Client: Which surface of the target does the binder cover?

Consultant: It covers several strands and neighbouring loops of an archaeal putative ACR of the YggU family, possibly just one domain of that protein. The surface mixes small hydrophobic patches with polar and positively charged side chains. All structures and binding effects we discuss are computed, and none is measured.

Client: Here is the target: MEAIMNALIRTGKKKFGLSFDSENELLIIEITENPEKGKANKEIIKELKKFFKSEIELVSGLKSKKKRIKISLPKQEVLNLLNNTN

And here is the starting design, a minibinder of 94 residues: LDKKILSLFETLAKEDGIKDQKTIILLAEHFQAFINMPPANLENEEEREDEKEFIRDTIKIFKAKGLSIKSIKKVFKEAEPKNYSKEIIKEILN

Backbone model:
């Protein structure tokens, strides 16, 4: 029903990017905002909702580049969507 | 989900009075994600603080779901997450 995914955030990019490190089961999320000021977290949630078409919750790492994210999809569906990227 | 991790949480959760299997599975999945996070470069002060926050957030989730501090300490003792500093974990748990 829900997937718990680790994410590593890379800031200061020209556009949003999402890739998947399958060896570590780690989302690599590139954002345009800096990590502080709440704007980074809003960008992450907005873009992940758009990509996964589901609810997104940052459950850990609100002030950190290392985050844990809850995605309201079965884990296998999350992995299937990630395998279709880039 | 690693069955050894699930079994550990089933045992400890039942001792703490947690009977809902969905809650037990979610706890185990949070811990599995926690232990699978790649290790921090502890010479980097930002990464050291990120590791501390990640540990604290995980413990907070466990407490919010009803795990006792005794059970939380036992999880970390038995699983011995190798990607994390034992010293930092002990400091936060004490």
């Amino acid at each position: 029903m829900e997937a718990i995914m680790n994410a590593l955030i890379r800031t200061g990019k020209k556009k949003f990017g999402l890739s998947f490190d399958s060896e570590n089961e780690l989302l690599i999320i590139e954002i345009t905002e800096n990590p502080e000021k709440g704007k980074a977290n809003k960008e992450i949630i907005k873009e992940l909702k758009k990509f996964f078409k589901s609810e997104i919750e940052l459950v850990s790492g609100l002030k950190s580049k290392k985050k844990r994210i809850k995605i309201s999809l079965p884990k296998q569906e999350v992995l299937n969507l990630l395998n279709n990227t880039n | 989900l690693d069955k050894k991790i699930l079994s550990l949480f089933e045992t400890l959760a039942k001792e703490d009075g947690i009977k809902d299997q969905k809650t037990i599975i979610l706890l185990a999945e949070h811990f599995q994600a926690f232990i699978n996070m790649p290790p921090a470069n502890l010479e980097n002060e930002e990464e050291r603080e990120d590791e501390k926050e990640f540990i604290r957030d995980t413990i907070k989730i466990f407490k919010a779901k009803g795990l006792s501090i005794k059970s939380i300490k036992k999880v970390f003792k038995e699983a011995e997450p190798k990607n994390y500093s034992k010293e930092i974990i002990k400091e936060i748990l004490n």

How do they meet?

Consultant: The binder's second helix lies against target Ile4, Asn6 and Val59, and the following loop reaches target Leu26 and Lys66. Its third helix runs along the target from Ser60 to Arg68. Each design mutates the binder and is compared with the current lead, initially this starting sequence.

Client: What does T58G do?

Consultant: It is predicted to be strongly deleterious. Binder Thr58, in the third helix, hydrogen-bonds to target Arg68, whereas the glycine design has no reliable bound arrangement. Glycine removes the hydroxyl and tends to loosen helices, and either effect could contribute.

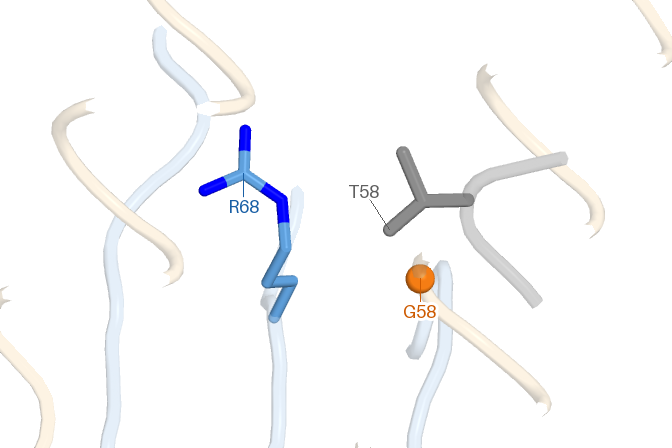
T58G beside target Arg68, with the old side chain gray, the new one orange and target residues blue. Throughout, dashed lines are the polar contacts of just the one model drawn; the description keeps to bonds found in a majority of the models.

Client: How about F54W?

Consultant: The prediction is plainly deleterious. In the third helix, binder Phe54 rests against target Ser60, Lys66, Lys67 and Arg68. Tryptophan gives up Ser60, and although binder Ile61 now reaches Arg68, binder His30 leaves target Ile4 and Val59. The larger ring may shift how the helices sit.

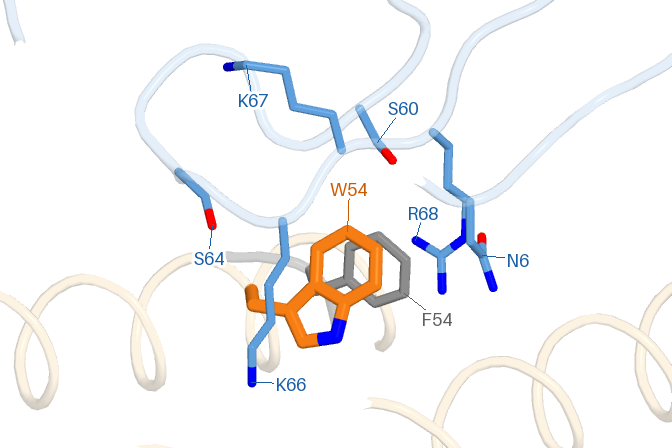
F54W with target Asn6, Ser60, Ser64, Lys66, Lys67 and Arg68.

Client: What happens with L26I/H30R?

Consultant: This pair is predicted to be severely deleterious. Binder Leu26 and His30, in the second helix, cover target Ile4, with His30 also touching Val59. The mutant cannot be placed with confidence. Different branching or a long cation might fit this hydrophobic patch poorly, but their effects are inseparable here.

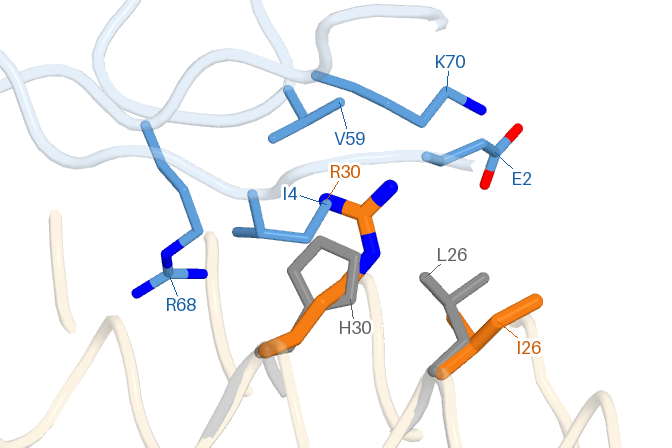
L26I/H30R laid onto the earlier design's pose, with target Glu2, Ile4, Val59, Arg68 and Lys70.

Client: And E46D/D57N?

Consultant: These are predicted to be deleterious. Binder Glu46 forms a salt bridge with target Lys65 that the shorter aspartate fails to hold. Further along the third helix, Asp57 hydrogen-bonds to target Ser60 and the Gly61 backbone, while asparagine merely leans on Ser60. Lost reach, lost charge or both could be responsible.

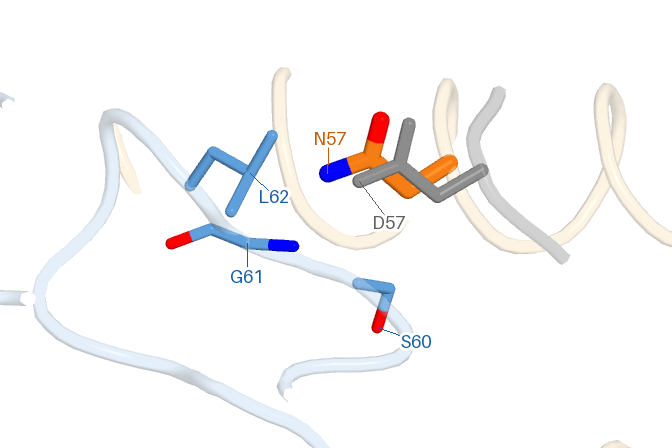
D57N with target Ser60, Gly61 and Leu62.

Client: What comes of A33E/F54W?

Consultant: A strongly deleterious effect is predicted. Binder Ala33, in the second helix, makes a backbone hydrogen bond to target Asn6, and Phe54 lies by Arg68, but the mutant's contacts are too uncertain to read. F54W alone costs less, suggesting that glutamate adds trouble, perhaps by crowding a close approach.

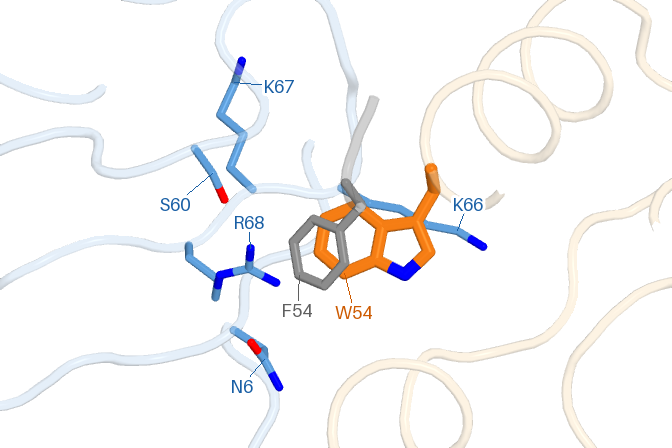
F54W with target Asn6, Ser60, Lys66, Lys67 and Arg68.

Client: How does H30I fare?

Consultant: It is predicted to be highly deleterious. Isoleucine abandons histidine's contacts with target Ile4 and Val59 and only grazes Arg68. Binder Pro38 and Glu53 also lose hydrogen bonds to the target, despite a new one from Asp50. Hydrophobicity alone seems insufficient here, and the flat, polar ring may help position the binder.

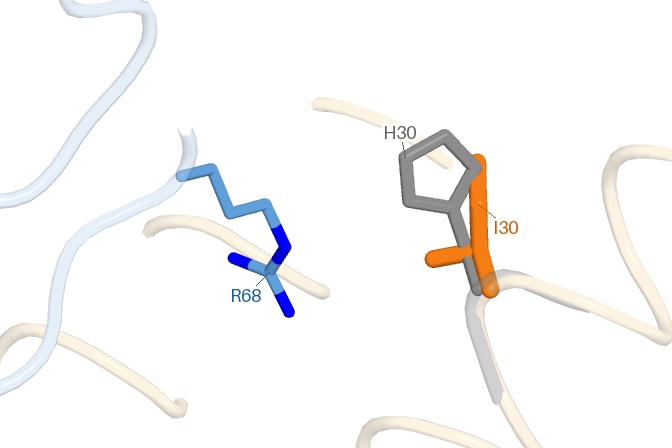
H30I near target Arg68, with the old binder laid onto the new pose.

Client: What about D50S/E53D?

Consultant: The pair comes out as strongly deleterious in the predictions. From the third helix, binder Asp50 hydrogen-bonds to target Ser64, and Glu53 to the backbone of target Leu62 and Lys63. No dependable complex emerges with the replacements. Both are shorter, so they may fall short of this loop.

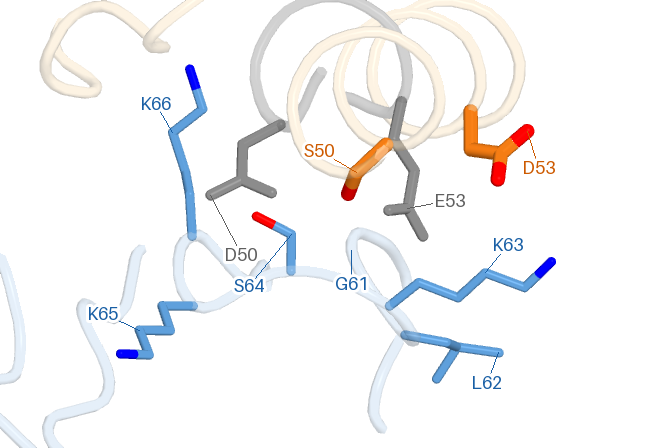
D50S/E53D with target Gly61, Leu62, Lys63, Ser64, Lys65 and Lys66.

Client: What is the effect of M37Q/F54N?

Consultant: It is predicted to be neutral, so the current lead stays. Binder Met37, in the loop, touches target Asn6, Leu26 and Lys66, while glutamine keeps only Asn6 and hydrogen-bonds to it. Asn54 trades the ring's broad contact for a hydrogen bond to target Arg68. The new polar bonds may offset the lost packing.

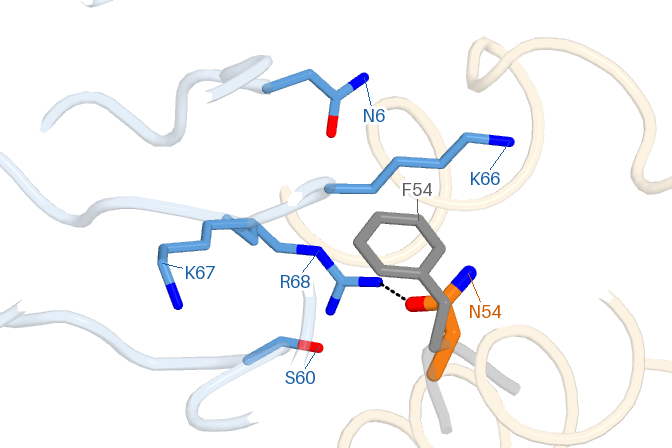
F54N with target Asn6, Ser60, Lys66, Lys67 and Arg68.

Client: And E46D/E53K?

Consultant: That combination is predicted to be plainly deleterious. Binder Asp46 again misses target Lys65. Lys53 keeps a bond to the target Lys63 backbone and touches Ser64, but loses Gly61 and Leu62, while binder Asp50 loses its bond to Ser64. Positive charge may suit this lysine-rich stretch poorly, though neither mutation is tested alone.

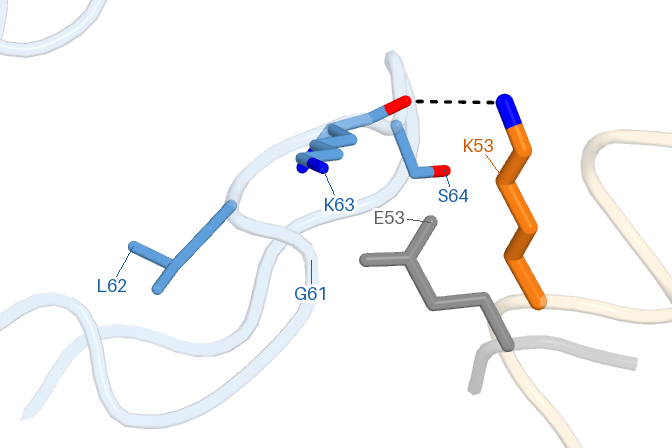
E53K with target Gly61, Leu62, Lys63 and Ser64.

Client: Where does F34H/M37E land?

Consultant: Its predicted effect is severely deleterious. Binder Phe34, in the second helix, only brushes target Arg68, while Met37 lies against Asn6, Leu26 and Lys66. The mutant yields no trustworthy placement. Making both side chains more polar could disturb the interface or the binder's own packing.

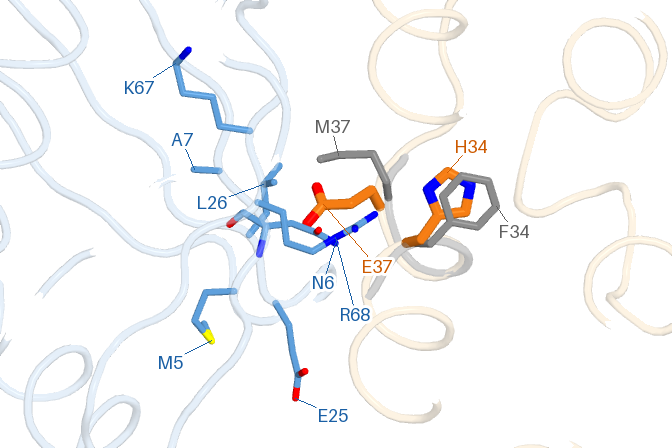
F34H/M37E laid onto the earlier design's pose, with target Met5, Asn6, Ala7, Glu25, Leu26, Lys67 and Arg68.

Client: What would A33V/D50N do?

Consultant: They are predicted to be strongly deleterious. Binder Ala33 and Asp50 bond to target Asn6 and Ser64 respectively, and after the mutations the binding mode is unresolved. Valine adds branched bulk and suits helices less well, while asparagine removes a charge near target lysines. Either could matter.

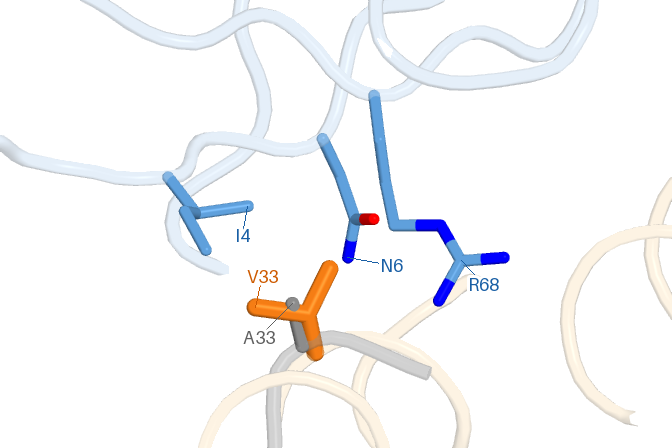
A33V with target Ile4, Asn6 and Arg68.

Client: How does F54E compare?

Consultant: It is predicted to be beneficial, and this design becomes the current lead. Binder Glu54 replaces the ring's packing with a salt bridge to target Arg68, which Ala33 now also touches. Binder Met37 lets go of target Leu26, and Glu46 of Lys65. Pairing with the arginine's charge apparently outweighs those losses.

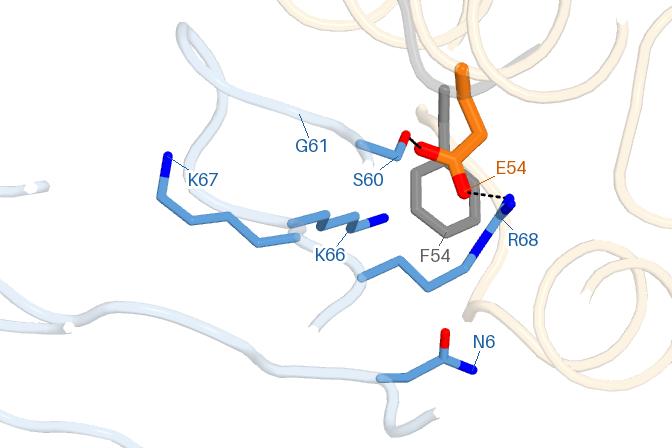
F54E with target Asn6, Ser60, Gly61, Lys66, Lys67 and Arg68.

Client: What about A33I/E54F?

Consultant: The predictions make this highly deleterious. Binder Ile33 keeps the backbone bond to target Asn6 and touches Ile4, but binder Leu26 loses Ile4 and His30 loses target Val59. Phe54 rests on target Lys66 and Arg68 without a salt bridge. Undoing F54E probably explains part of the drop, and isoleucine may displace its neighbours.

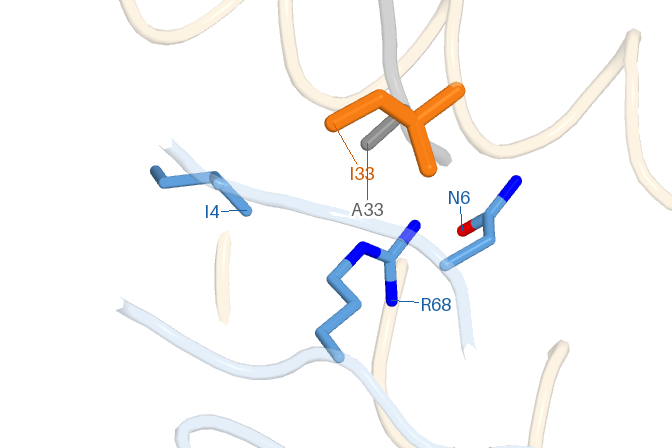
A33I with target Ile4, Asn6 and Arg68.

Client: Does V75I change anything?

Consultant: It is predicted to be neutral and is not carried forward. Binder position 75 lies in the fourth helix, where neither valine nor isoleucine holds a target contact, which fits the lack of effect.

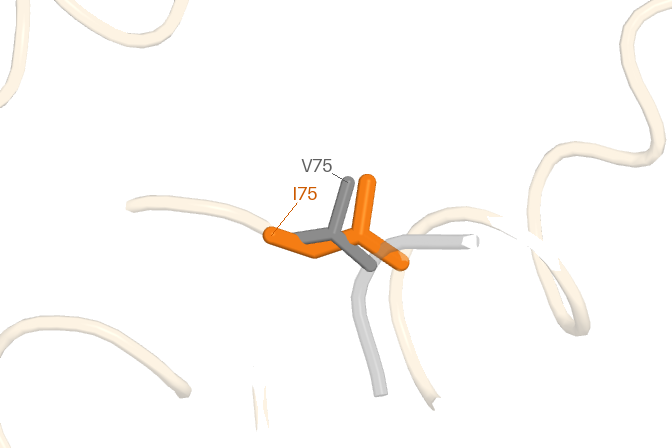
V75I, with no target residue close enough to be drawn.

Client: And A40Y/I69L?

Consultant: This pair is predicted to be strongly beneficial, and it joins F54E in the current lead. In the binder's loop, Ala40 scarcely reaches target Lys66, whereas tyrosine lies against it, as an aromatic ring can along a lysine's hydrocarbon stem. Position 69, in the fourth helix, has no lasting target contact either way, and binder Asp57 loses its bond to target Ser60. Tyrosine offers the more visible explanation, but leucine could act within the binder, so the credit stays with the pair.

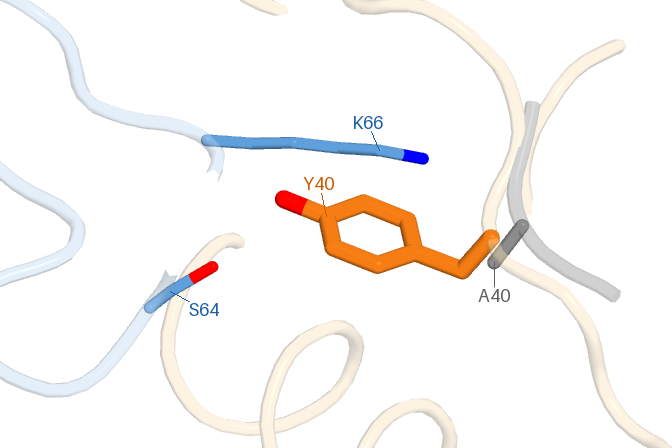
A40Y with target Ser64 and Lys66.

Client: What happens with T58P?

Consultant: The predicted result is severely deleterious. Proline loses threonine's hydrogen bond to target Arg68. Other contacts of the current lead vanish too: binder His30 with Arg68, and Glu29 with target Ile4 and Lys75. Proline lacks a backbone amide hydrogen and may distort the helix, spreading the damage.

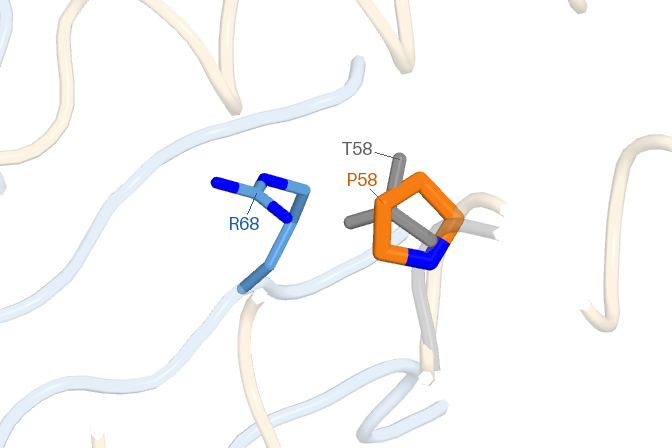
T58P with target Arg68.

Client: How about K63L?

Consultant: A neutral effect is predicted, leaving the current lead unchanged. Binder Lys63 is in the third helix but makes no persistent contact with the target, and neither does leucine. Its charge seems to matter little to the interface.

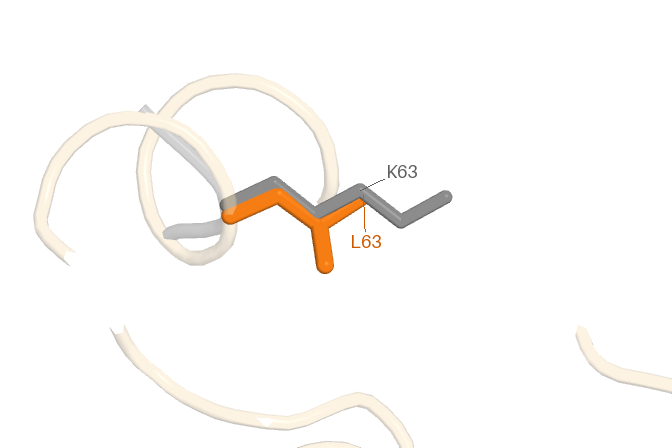
K63L, with no target residue near enough to be drawn.

Client: What does F34L/T58D do?

Consultant: It is predicted to be strongly deleterious. Binder Leu34 sits against target Arg68, which phenylalanine only skims, and Asp58 replaces threonine's hydrogen bond with a salt bridge to Arg68 and a bond to Ser60. However, binder Glu29 and His30 leave target Ile4, Glu29 loses target Lys75, and binder Lys65 approaches the like-charged target Lys70. The local gains may come at the cost of the wider fit, though neither mutation can be blamed alone.

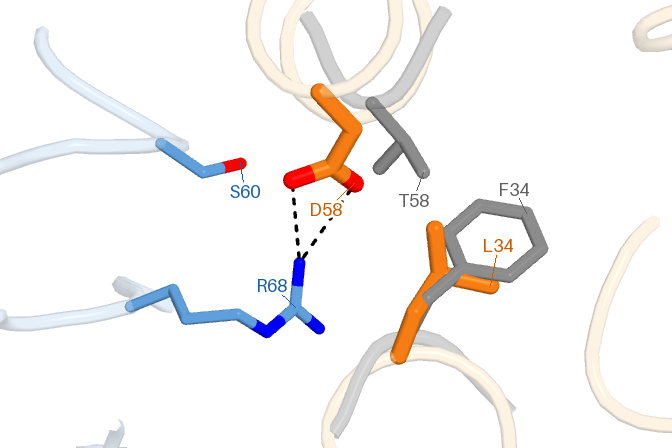
F34L/T58D with target Ser60 and Arg68.

Client: Which design is best overall?

Consultant: It is A40Y/F54E/I69L, predicted to bind far better than the starting design, with a confidently modelled interface.

Its sequence is: LDKKILSLFETLAKEDGIKDQKTIILLAEHFQAFINMPPYNLENEEEREDEKEEIRDTIKIFKAKGLSLKSIKKVFKEAEPKNYSKEIIKEILN

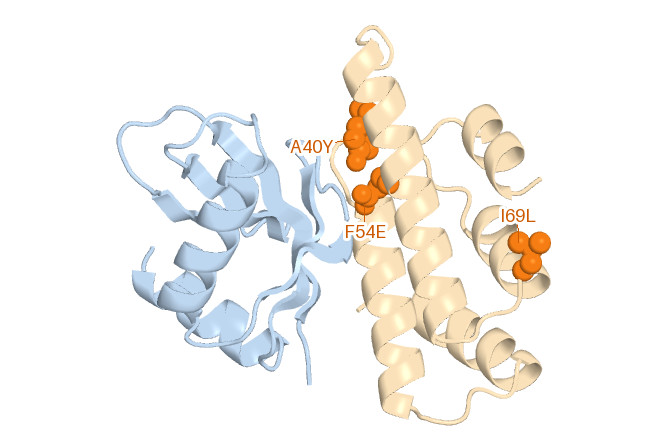
The whole final complex, with the target pale blue, the binder pale orange and side chains that differ from the start as orange spheres.

Client: So what does this target want from a binder?

Consultant: The predictions favor polar partners around target Arg68: glutamate at binder position 54, which also bonds to target Ser60 in the final design, threonine at 58 and histidine at 30. They favor keeping target Ile4 covered by binder Leu26, Glu29 and His30, with Glu29 also pairing with target Lys75.

Near target Asn6, they favor the small binder Ala33, although larger residues appear there only alongside other mutations. Target Lys66 is met by binder Met37, the backbone of Pro38 and Pro39, and Tyr40, whose predicted benefit is shared with Leu69. The retained acids at binder positions 50 and 57 meet target Ser64 and Ser60.

The predictions argue against glycine or proline at binder position 58, isoleucine at 30 and tryptophan at 54. More tentatively, they discourage shortening, neutralizing or reversing the third helix's acids. Extra contacts with target Arg68 do not appear to make up for losing hold of its Ile4 patch.